Refining an antibody Fv against a DUF2218 domain-containing protein

The starting design was an antibody Fv that sat across several loops and strands of a DUF2218 domain-containing protein. Every structure here was computed, and every verdict on binding came from a prediction about the interface, not from a measurement.

Target sequence: MGMISASNAVRTATGMIRRLKPGYRLELLSFKKDRSVTITRLGPGSLVVAEAGFEHHRWEVGEDEALRLLRDAIDREFPRSHQLRFSVRQDAGAE

Starting design: VH: EVQLQESGPSLVKPSQTLSLTCSVTGDSHGFSVVSWIRKFPGNKLEYMGYIETSGKTHYHPSLKSRISITRDTSKNQYYLQLNSVTTEDTATYYCARAALRYWGQGTSVTVSS VL: DIVLTQSPATLSVTPGDSVSLSCRASQSIDNALHWYQQKSHESPRLLIKYASKLVSGIPSRFSGSGSGTDFTLSINSVETEDFGMYFCQQMLTEPLTFGGGTKLEIK

Backbone model:
């Protein structure tokens, strides 16, 4: 797990979504780990975007909509963050 | 609990259009990527295509010239059309979601004169 | 298209036997392989996702292994409810493809 600039979070995540292998999850966390935004690839054309923090949402969507939802979720959950925790991991068997 | 149910005619004549409906219930989100799959006699499965939540469609190349997948989000229904059918299109047709995690019960279609 | 070859086509066993079903891909699919069970008059049921991840609610006698091109579904001590068809399916690239299936039947 690493740190990325919050101002680059959307760009970084956008660049990684196409390379996200089936069964892998990209996760962004606040410094205190009390808020999260994740994207999991289920297969070609099928992703899950989820947020947990100020709001709680989960969407199963295609790539274009995943990017839009990711941007919106980042804005909602990390409005004052300078740095975010960033990881890409094989999903631990969550559905 | 999310449930999918296929419906449509069980018998279609060659050269006609096969039209099927997938009804999704128990899902409160309204956003679904829905796939269509068929199983031929002899237990061969074929992935036919899917429709994204944006409405964009993706079809198996061998079917692209005669397949259409559409939806009505207000009814949470998804539609398969397959034009110019032949006896080789006889199969059980399924809809599925969540990258084929959840499947409908299937509907059997026979193409015969 | 990625071709998945399942073998054997039919396995005849007695309840209590342990079995292994093979799925071989025509090119590497990393771990992007799912296993399904389909019993008579039922829809397919996902057993194993991503080669080795047991789906919640599936009995632990089922397990998956392999990566790249060679994959195995193992059933430790087959039960009478396990008879039916088993399919592998690759999730790496479109078009998504299924194997031809293995029929598990009572001897």
């Amino acid at each position: 797990m690493g740190m990325i600039s919050a101002s680059n979070a959307v760009r970084t995540a956008t660049g990684m979504i196409r390379r996200l292998k089936p069964g892998y999850r990209l996760e962004l966390l606040s410094f205190k780990k009390d808020r999260s935004v994740t994207i999991t690839r289920l297969g070609p054309g099928s992703l899950v975007v989820a947020e947990a923090g100020f709001e709680h949402h989960r969407w199963e969507v295609g790539e274009d909509e995943a990017l839009r939802l990711l941007r919106d979720a980042i804005d909602r959950e990390f409005p004052r963050s300078h740095q975010l925790r960033f990881s890409v991991r094989q999903d631990a068997g969550a559905e | 609990e999310v449930q999918l149910q296929e419906s449509g005619p069980s018998l279609v004549k060659p050269s006609q259009t096969l039209s099927l409906t997938c009804s999704v219930t128990g899902d409160s989100h309204g956003f679904s990527v829905v796939s269509w799959i068929r199983k031929f006699p002899g237990n061969k499965l074929e992935y036919m295509g899917y429709i994204e939540t944006s409405g964009k469609t993706h079809y198996h190349p061998s079917l692209k010239s005669r397949i259409s997948i559409t939806r009505d989000t207000s009814k949470n229904q998804y539609y398969l059309q397959l034009n110019s059918v032949t006896t080789e299109d006889t199969a059980t047709y399924y809809c599925a979601r969540a990258a084929l995690r959840y499947w409908g019960q299937g509907t059997s279609v026979t193409v015969s004169s | 298209d990625i071709v998945l070859t399942q073998s054997p086509a039919t396995l005849s066993v007695t309840p209590g036997d342990s079995v292994s079903l093979s799925c071989r891909a025509s090119q590497s699919i990393d771990n992007a392989l799912h296993w399904y069970q389909q019993k008579s008059h039922e829809s397919p049921r996902l057993l194993i996702k991503y080669a080795s991840k047991l789906v919640s609610g599936i009995p632990s006698r089922f397990s998956g292994s392999g990566s790249g091109t060679d994959f195995t579904l193992s059933i430790n001590s087959v039960e009478t409810e396990d008879f039916g068809m088993y399919f592998c399916q690759q999730m790496l690239t479109e078009p998504l493809t299924f194997g031809g299936g293995t029929k598990l039947e009572i001897k």

Numbering is sequential along each chain, not an antibody scheme. Antibody residues are marked heavy or light, and unmarked residues are the target's.

The heavy chain faced the acidic stretch from E60 to E65, where heavy R97 formed a salt bridge with E60 and heavy T53 hydrogen-bonded to E65. The light chain covered K21 to G23 and P44, and reached the target's C-terminal end. Each step mutated the best design so far, called the incumbent.

Step 1 combined heavy F31K in CDR-H1 with heavy R101F in CDR-H3. The phenylalanine had only grazed E60 and E65, and the arginine had no steady contact. For this variant, predicted binding improved, and it became the incumbent. Heavy F101 rested against E95, while heavy K31 still only grazed the glutamates. A positive charge near that acidic patch may have helped, but neither mutation was tested alone.

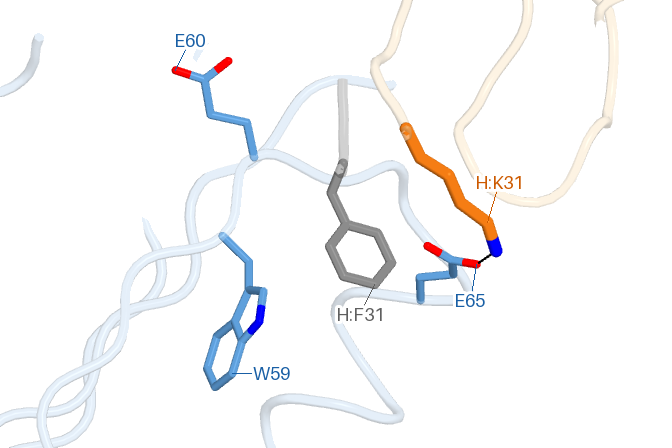
Heavy F31K beside target W59, E60 and E65, with the old side chain gray, the new one orange and target residues blue. Dashes in these pictures mark polar contacts in a single prediction; the discussion ignores those that don't recur across predictions.

Step 2 paired light A32R in CDR-L1 with light M91Q in CDR-L3. The alanine had touched P22, and the methionine G43 and P44. Binding-wise, the variant was predicted to be severely impaired, and it was dropped. Light R32 reached K21 and P22, light Q91 lost P44, and the salt bridge from light D30 to K21 disappeared. Bulky polar groups may have suited this proline-lined surface poorly.

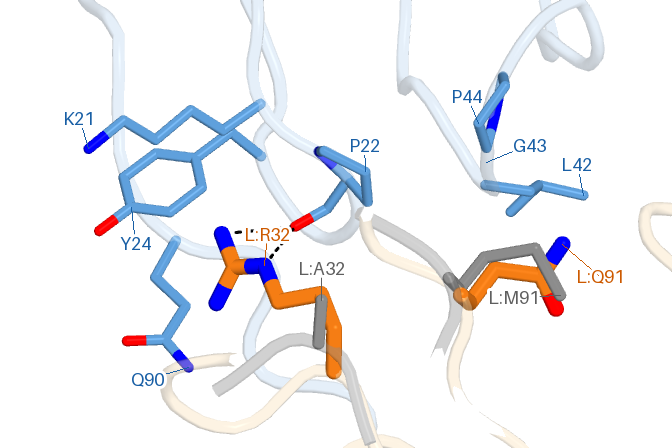
Light M91Q and light A32R near target K21, P22, G43 and P44.

Step 3 tried heavy E52R in CDR-H2 with heavy R97K in CDR-H3. The glutamate had touched G62 and hydrogen-bonded to the E63 backbone, and the arginine had paired with E60. Swapped into the incumbent, these changes weakened predicted binding and were discarded. Heavy R52 merely brushed G45, and heavy K97 lost the salt bridge. Added positive charge apparently could not replace well-placed polar bonds.

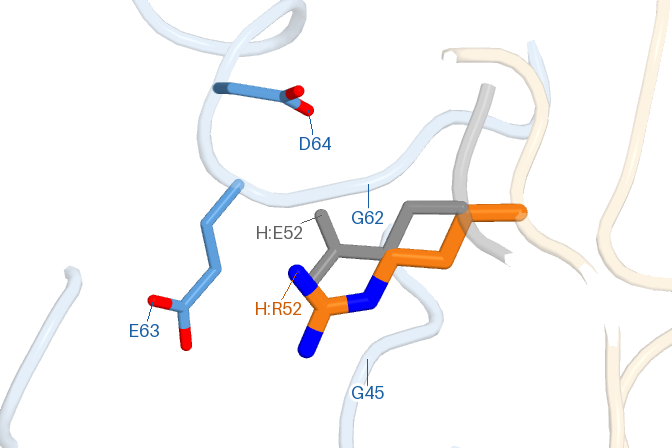
Heavy E52R with target G45, G62, E63 and D64.

Step 4 made heavy Y50W and light Y50G, one in each CDR2. The heavy tyrosine had lain on G45, while the light one had covered P22 and G23 and hydrogen-bonded to the L42 backbone. Once these were made, the modelled interaction was badly undermined, so the incumbent stayed. Heavy W50 touched G45 and S46, but light G50 held no steady contact. Losing a whole ring and its hydrogen bond was the likelier cost.

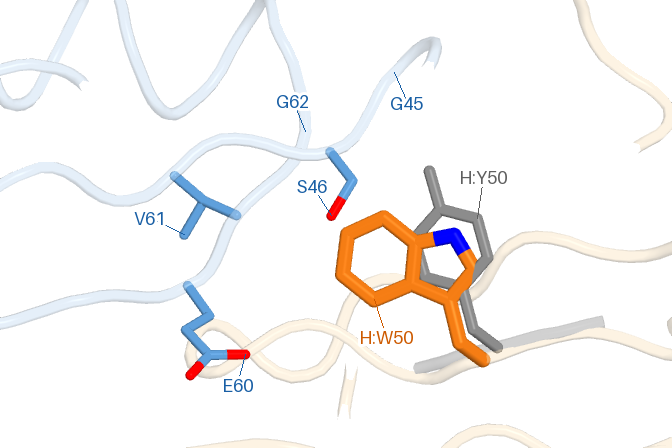
Heavy Y50W near target G45, S46 and E60 to G62, with the old binder laid onto the new pose.

Step 5 introduced light K49M in the framework and light L96F in CDR-L3. The lysine had hydrogen-bonded to the A94 backbone, and the leucine had leaned on P44. For this variant, predicted binding deteriorated sharply, and it was rejected. The complex could not be modelled reliably, so no contacts were available to explain the result.

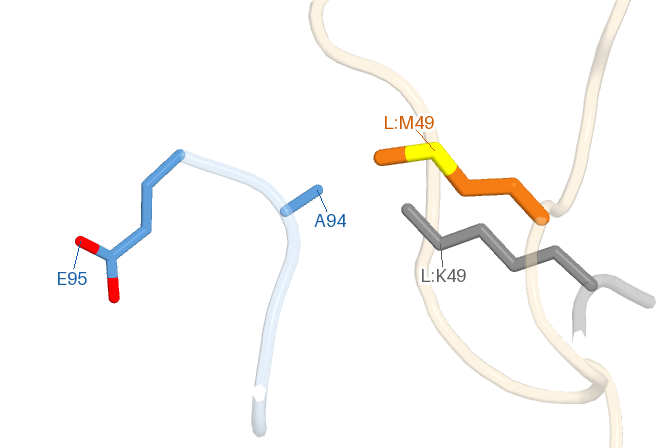
Light K49M with target A94 and E95.

Step 6 combined heavy Y50W with light Y50Q, replacing the tyrosine on G45 and the one spanning P22, G23 and L42. Binding-wise, the variant was computed to be much poorer and was set aside. Heavy W50 stayed on G45, but light Q50 kept only G23, and heavy R97 lost its salt bridge. Glutamine can donate a hydrogen bond, yet it probably lacked the shape to reproduce the tyrosine's fit.

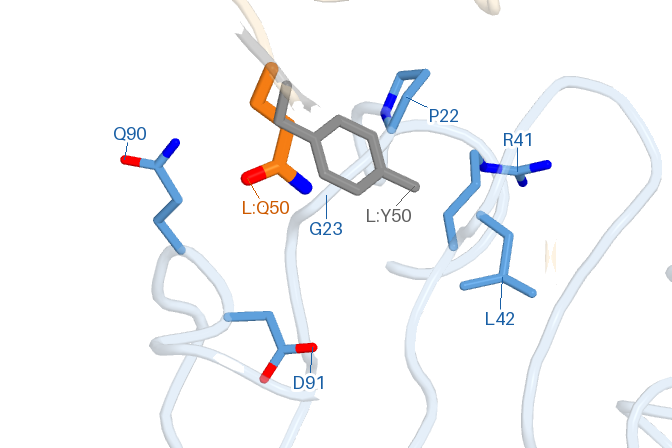
Light Y50Q near target P22, G23, R41 and L42.

Step 7 paired heavy T53V in CDR-H2 with light D30Y in CDR-L1. The threonine had touched V61 and hydrogen-bonded to E65 and the G62 backbone, and the aspartate had paired with K21. Placed in the incumbent, the mutations impaired predicted binding and were not kept. Heavy V53 and light Y30 still touched V61 and K21, but without the polar bonds. Valine resembles threonine minus its hydroxyl, so shape alone seemed insufficient.

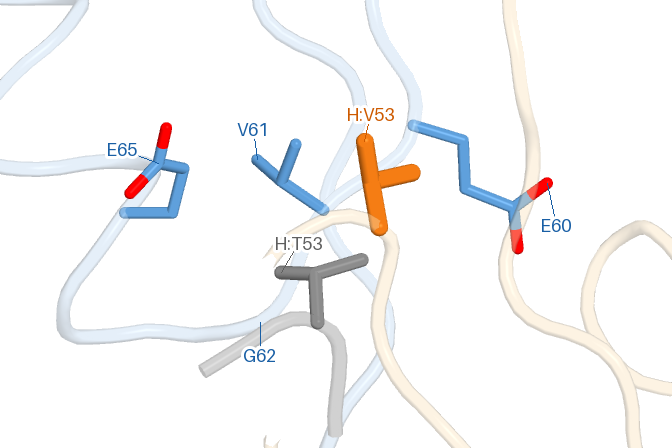
Heavy T53V beside target E60, V61, G62 and E65.

Step 8 changed CDR-H3 with heavy R97M and heavy A99F. The arginine had bridged to E60, and the alanine had touched L42. With both made, the modelled interaction was roughly preserved, and the incumbent remained. Heavy M97 had no steady contact, but heavy F99 spread over G43, P44 and S46, and heavy S32 hydrogen-bonded to E60. These gains may have offset the lost salt bridge.

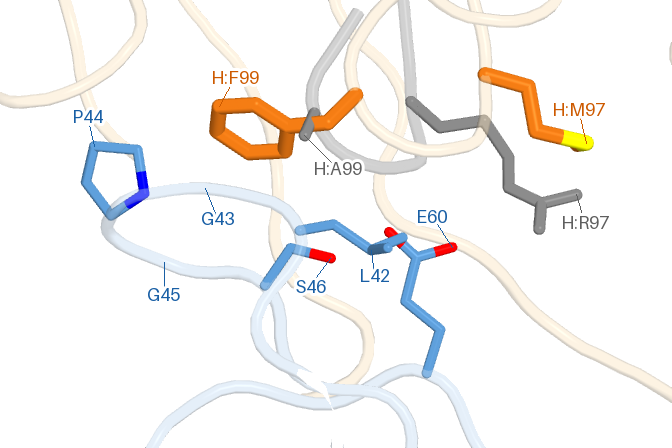
Heavy A99F and heavy R97M with target L42 to S46 and E60.

Step 9 tried heavy A98D in CDR-H3 with light Y50L. The alanine had skimmed L42, S46 and E60, and the tyrosine had covered P22 and G23 while bonding to L42. For this variant, predicted binding fell steeply, and it was discarded. Light L50 kept the packing but not the hydrogen bond. Heavy D98 bonded to E60 through its backbone but brought a like charge close, and heavy R97 lost its bridge. Both repulsion and the missing hydroxyl plausibly contributed.

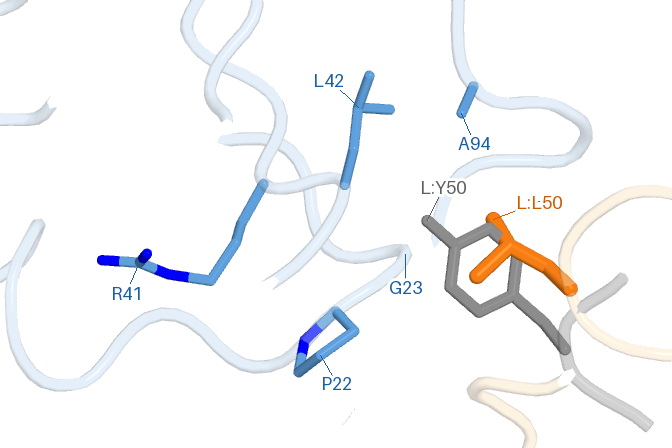
Light Y50L near target P22, G23, R41, L42 and A94.

Step 10 combined light Y50R with light L92Y in CDR-L3. Both old residues had touched P22, with the tyrosine also engaging G23 and L42. Binding-wise, the variant was predicted to be greatly impaired and was dropped. Light Y92 stayed on P22, but light R50 turned to form a salt bridge with E95. A charge pair at the target's terminus was probably poor compensation for the vacated site.

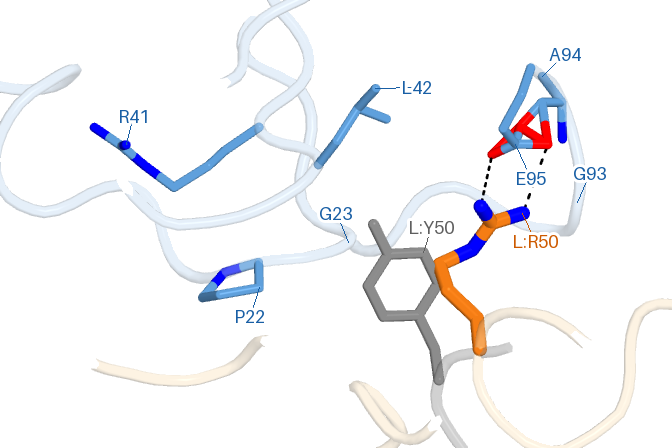
Light Y50R with target P22, G23, L42 and G93 to E95.

Step 11 made light Y50P and light L92D, again replacing the L42-bonded tyrosine and the leucine on P22. Swapped into the incumbent, they reduced predicted binding and were rejected. Light P50 retained only P22, and light D92 had no steady contact. Light M91 now touched P22 too, which may have cushioned the loss.

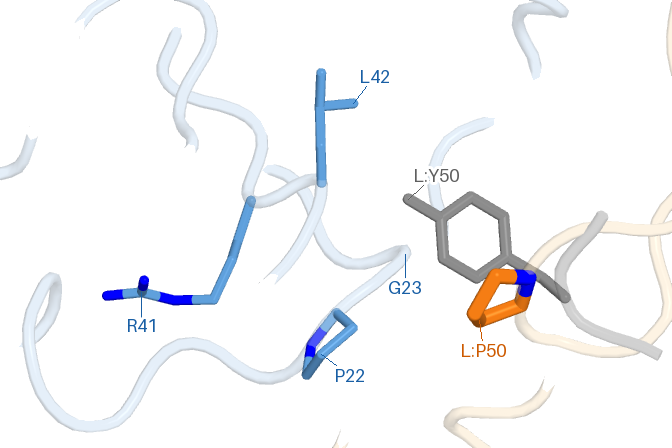
Light Y50P beside target P22, G23, R41 and L42.

Step 12 paired light Y50R with light M91F, exchanging the tyrosine over P22, G23 and L42 and the methionine on G43 and P44. Once these were made, the computed interaction was heavily undermined, leaving the incumbent in place. Light R50 only skimmed G23 and the C-terminal residues, while light F91 shifted to P22. Neither seemed able to fill the spot its predecessor had held.

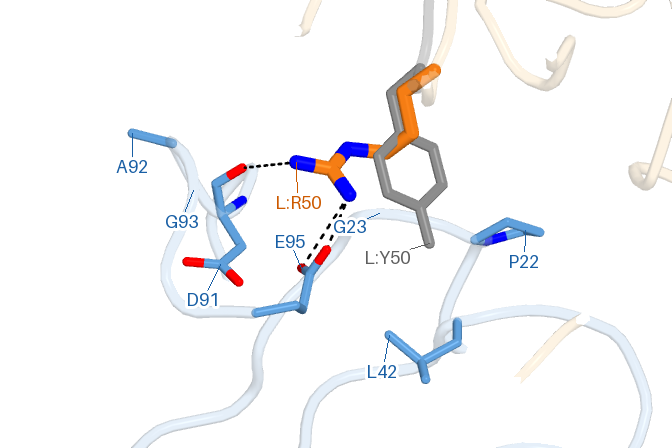
Light Y50R near target P22, G23, L42, D91 to G93 and E95.

Step 13 introduced heavy T53R and heavy R97K. The threonine had engaged V61, G62 and E65, and the arginine E60. For this variant, predicted binding persisted about unchanged, and it was not adopted. Heavy R53 lay against V61 and formed a salt bridge with E65, while heavy K97 this time bridged to E60. Lost bonds elsewhere, including light D30 to K21, may have cancelled any gain.

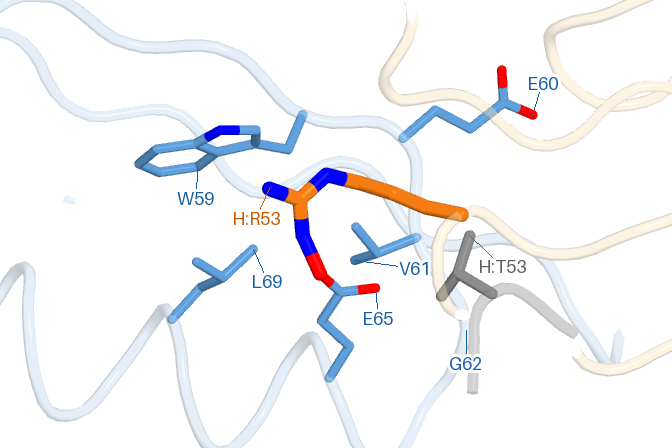
Heavy T53R with target W59 to G62, E65 and L69.

Step 14 combined heavy V34I in CDR-H1 with light M91A. The valine had no steady contact, and the methionine had lain on G43 and P44. Binding-wise, the variant was predicted to be improved, and it became the incumbent. Heavy I34 stayed off the target and light A91 only grazed it, but the heavy A99 backbone gained a hydrogen bond to S46. A smaller side chain may have let CDR-H3 settle better, although the isoleucine could also have acted indirectly.

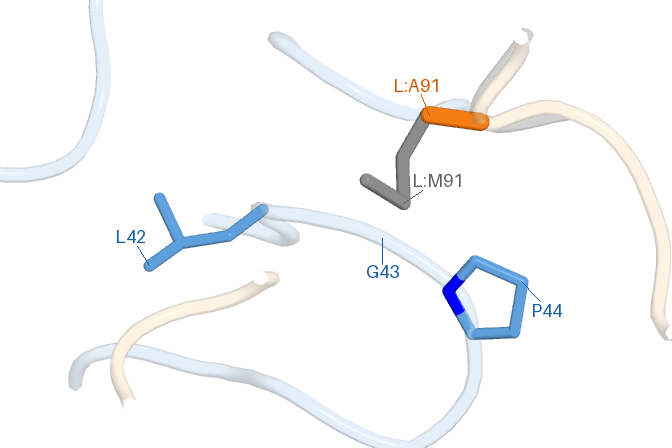
Light M91A beside target L42, G43 and P44.

Step 15 tried heavy A98K with light L92Y. The alanine had skimmed L42, S46 and E60, and the leucine by now only brushed P22 and P44. Swapped into the incumbent, they scarcely altered predicted binding and were not retained. Heavy K98 touched L42 and E95 and bridged to E60, while light Y92 just grazed P44. The lysine also approached the positive R58, which may have offset the attraction.

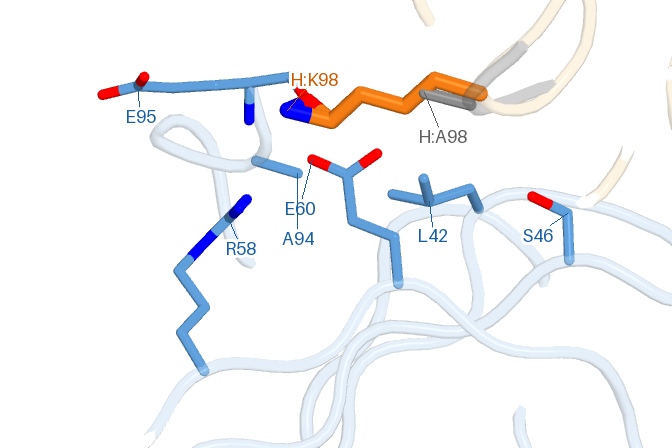
Heavy A98K near target L42, S46, R58, E60 and E95.

Step 16 made heavy V33T in CDR-H1 and heavy T53S. Both old residues had touched V61, and the threonine had also met E65 and bonded to the G62 backbone. With these in place, the modelled interaction was essentially preserved, so the incumbent stayed. Heavy T33 traded V61 for a hydrogen bond to the G45 backbone. Heavy S53 kept V61 and the G62 bond, suggesting that a small hydroxyl-bearing residue sufficed.

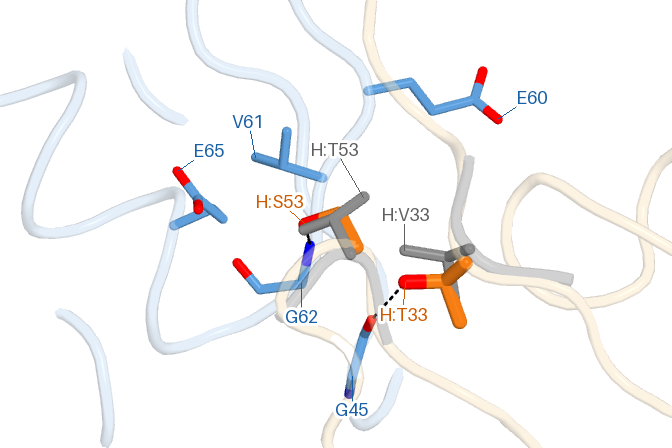
Heavy T53S and heavy V33T with target G45, E60 to G62 and E65.

Step 17 paired heavy S32I in CDR-H1 with light E94L in CDR-L3. The serine had no steady contact, and the glutamate had rested on P44. For this variant, predicted binding improved, making it the incumbent. Light L94 stayed on P44 and heavy I32 brushed E60. Heavy K56 gained a salt bridge with D64, while heavy K31 lost one it had formed with E65. Leucine probably suited the nonpolar proline ring better, though its share was not isolated.

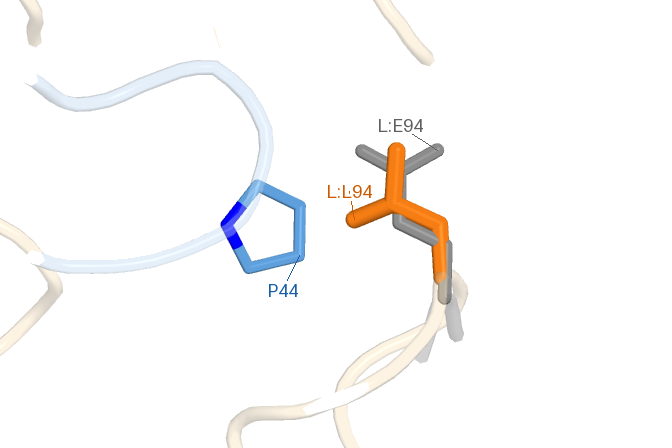
Light E94L beside target P44.

Step 18 changed CDR-H2 with heavy Y50Q and heavy E52T. The tyrosine had lain on G45, and the glutamate had touched G62 and bonded to the E63 backbone, close to the like-charged D64. Binding-wise, the variant was predicted to be about the same and was not kept. Heavy Q50 hydrogen-bonded to the P44 backbone, while heavy T52 only skimmed G45 and G62. The new bond and reduced repulsion may have balanced the losses.

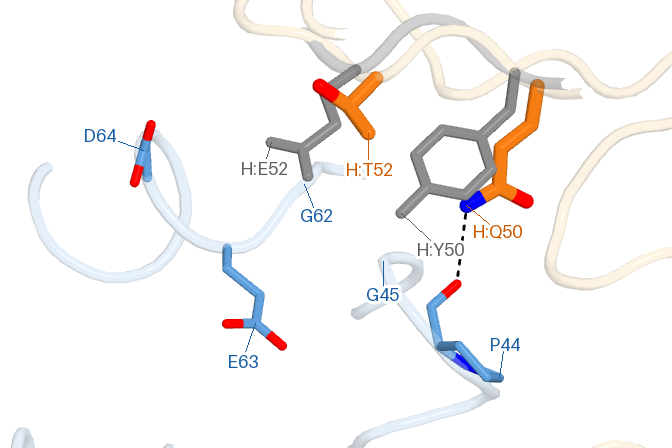
Heavy E52T and heavy Y50Q near target P44, G45 and G62 to D64.

The best design overall came from step 17, carrying heavy F31K, S32I, V34I and R101F with light M91A and E94L. Its interface was modelled with confidence, and its predicted binding was far better than the start's.

Final design: VH: EVQLQESGPSLVKPSQTLSLTCSVTGDSHGKIVISWIRKFPGNKLEYMGYIETSGKTHYHPSLKSRISITRDTSKNQYYLQLNSVTTEDTATYYCARAALFYWGQGTSVTVSS VL: DIVLTQSPATLSVTPGDSVSLSCRASQSIDNALHWYQQKSHESPRLLIKYASKLVSGIPSRFSGSGSGTDFTLSINSVETEDFGMYFCQQALTLPLTFGGGTKLEIK

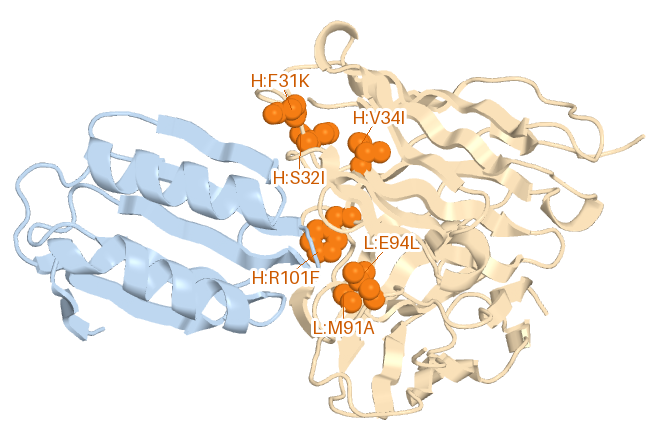
The whole final complex, with the target pale blue, the binder pale orange and side chains that differ from the start as orange spheres.

Above all, the predictions favored a tyrosine at light 50, covering P22 and G23 and hydrogen-bonding to the L42 backbone. Every variant that replaced it fared worse, although each carried a second mutation. Around P22 and P44 they favored modest nonpolar side chains: alanine at light 32 and 91, and leucine at light 92, 94 and 96. Variants with large newcomers at light 32, 91 or 96 did much worse.

Along E60 to E65, the predictions favored well-placed polar groups. Heavy 53 suited a side chain able to touch V61 and donate a hydrogen bond, while heavy K56 and R97 supplied salt bridges to D64 and E60. Heavy R97, Y50 and E52 were each replaceable in some pairing. The changes to avoid appeared to be an acid beside E60, a purely nonpolar residue at heavy 53, and new charges that gave up a snug existing contact.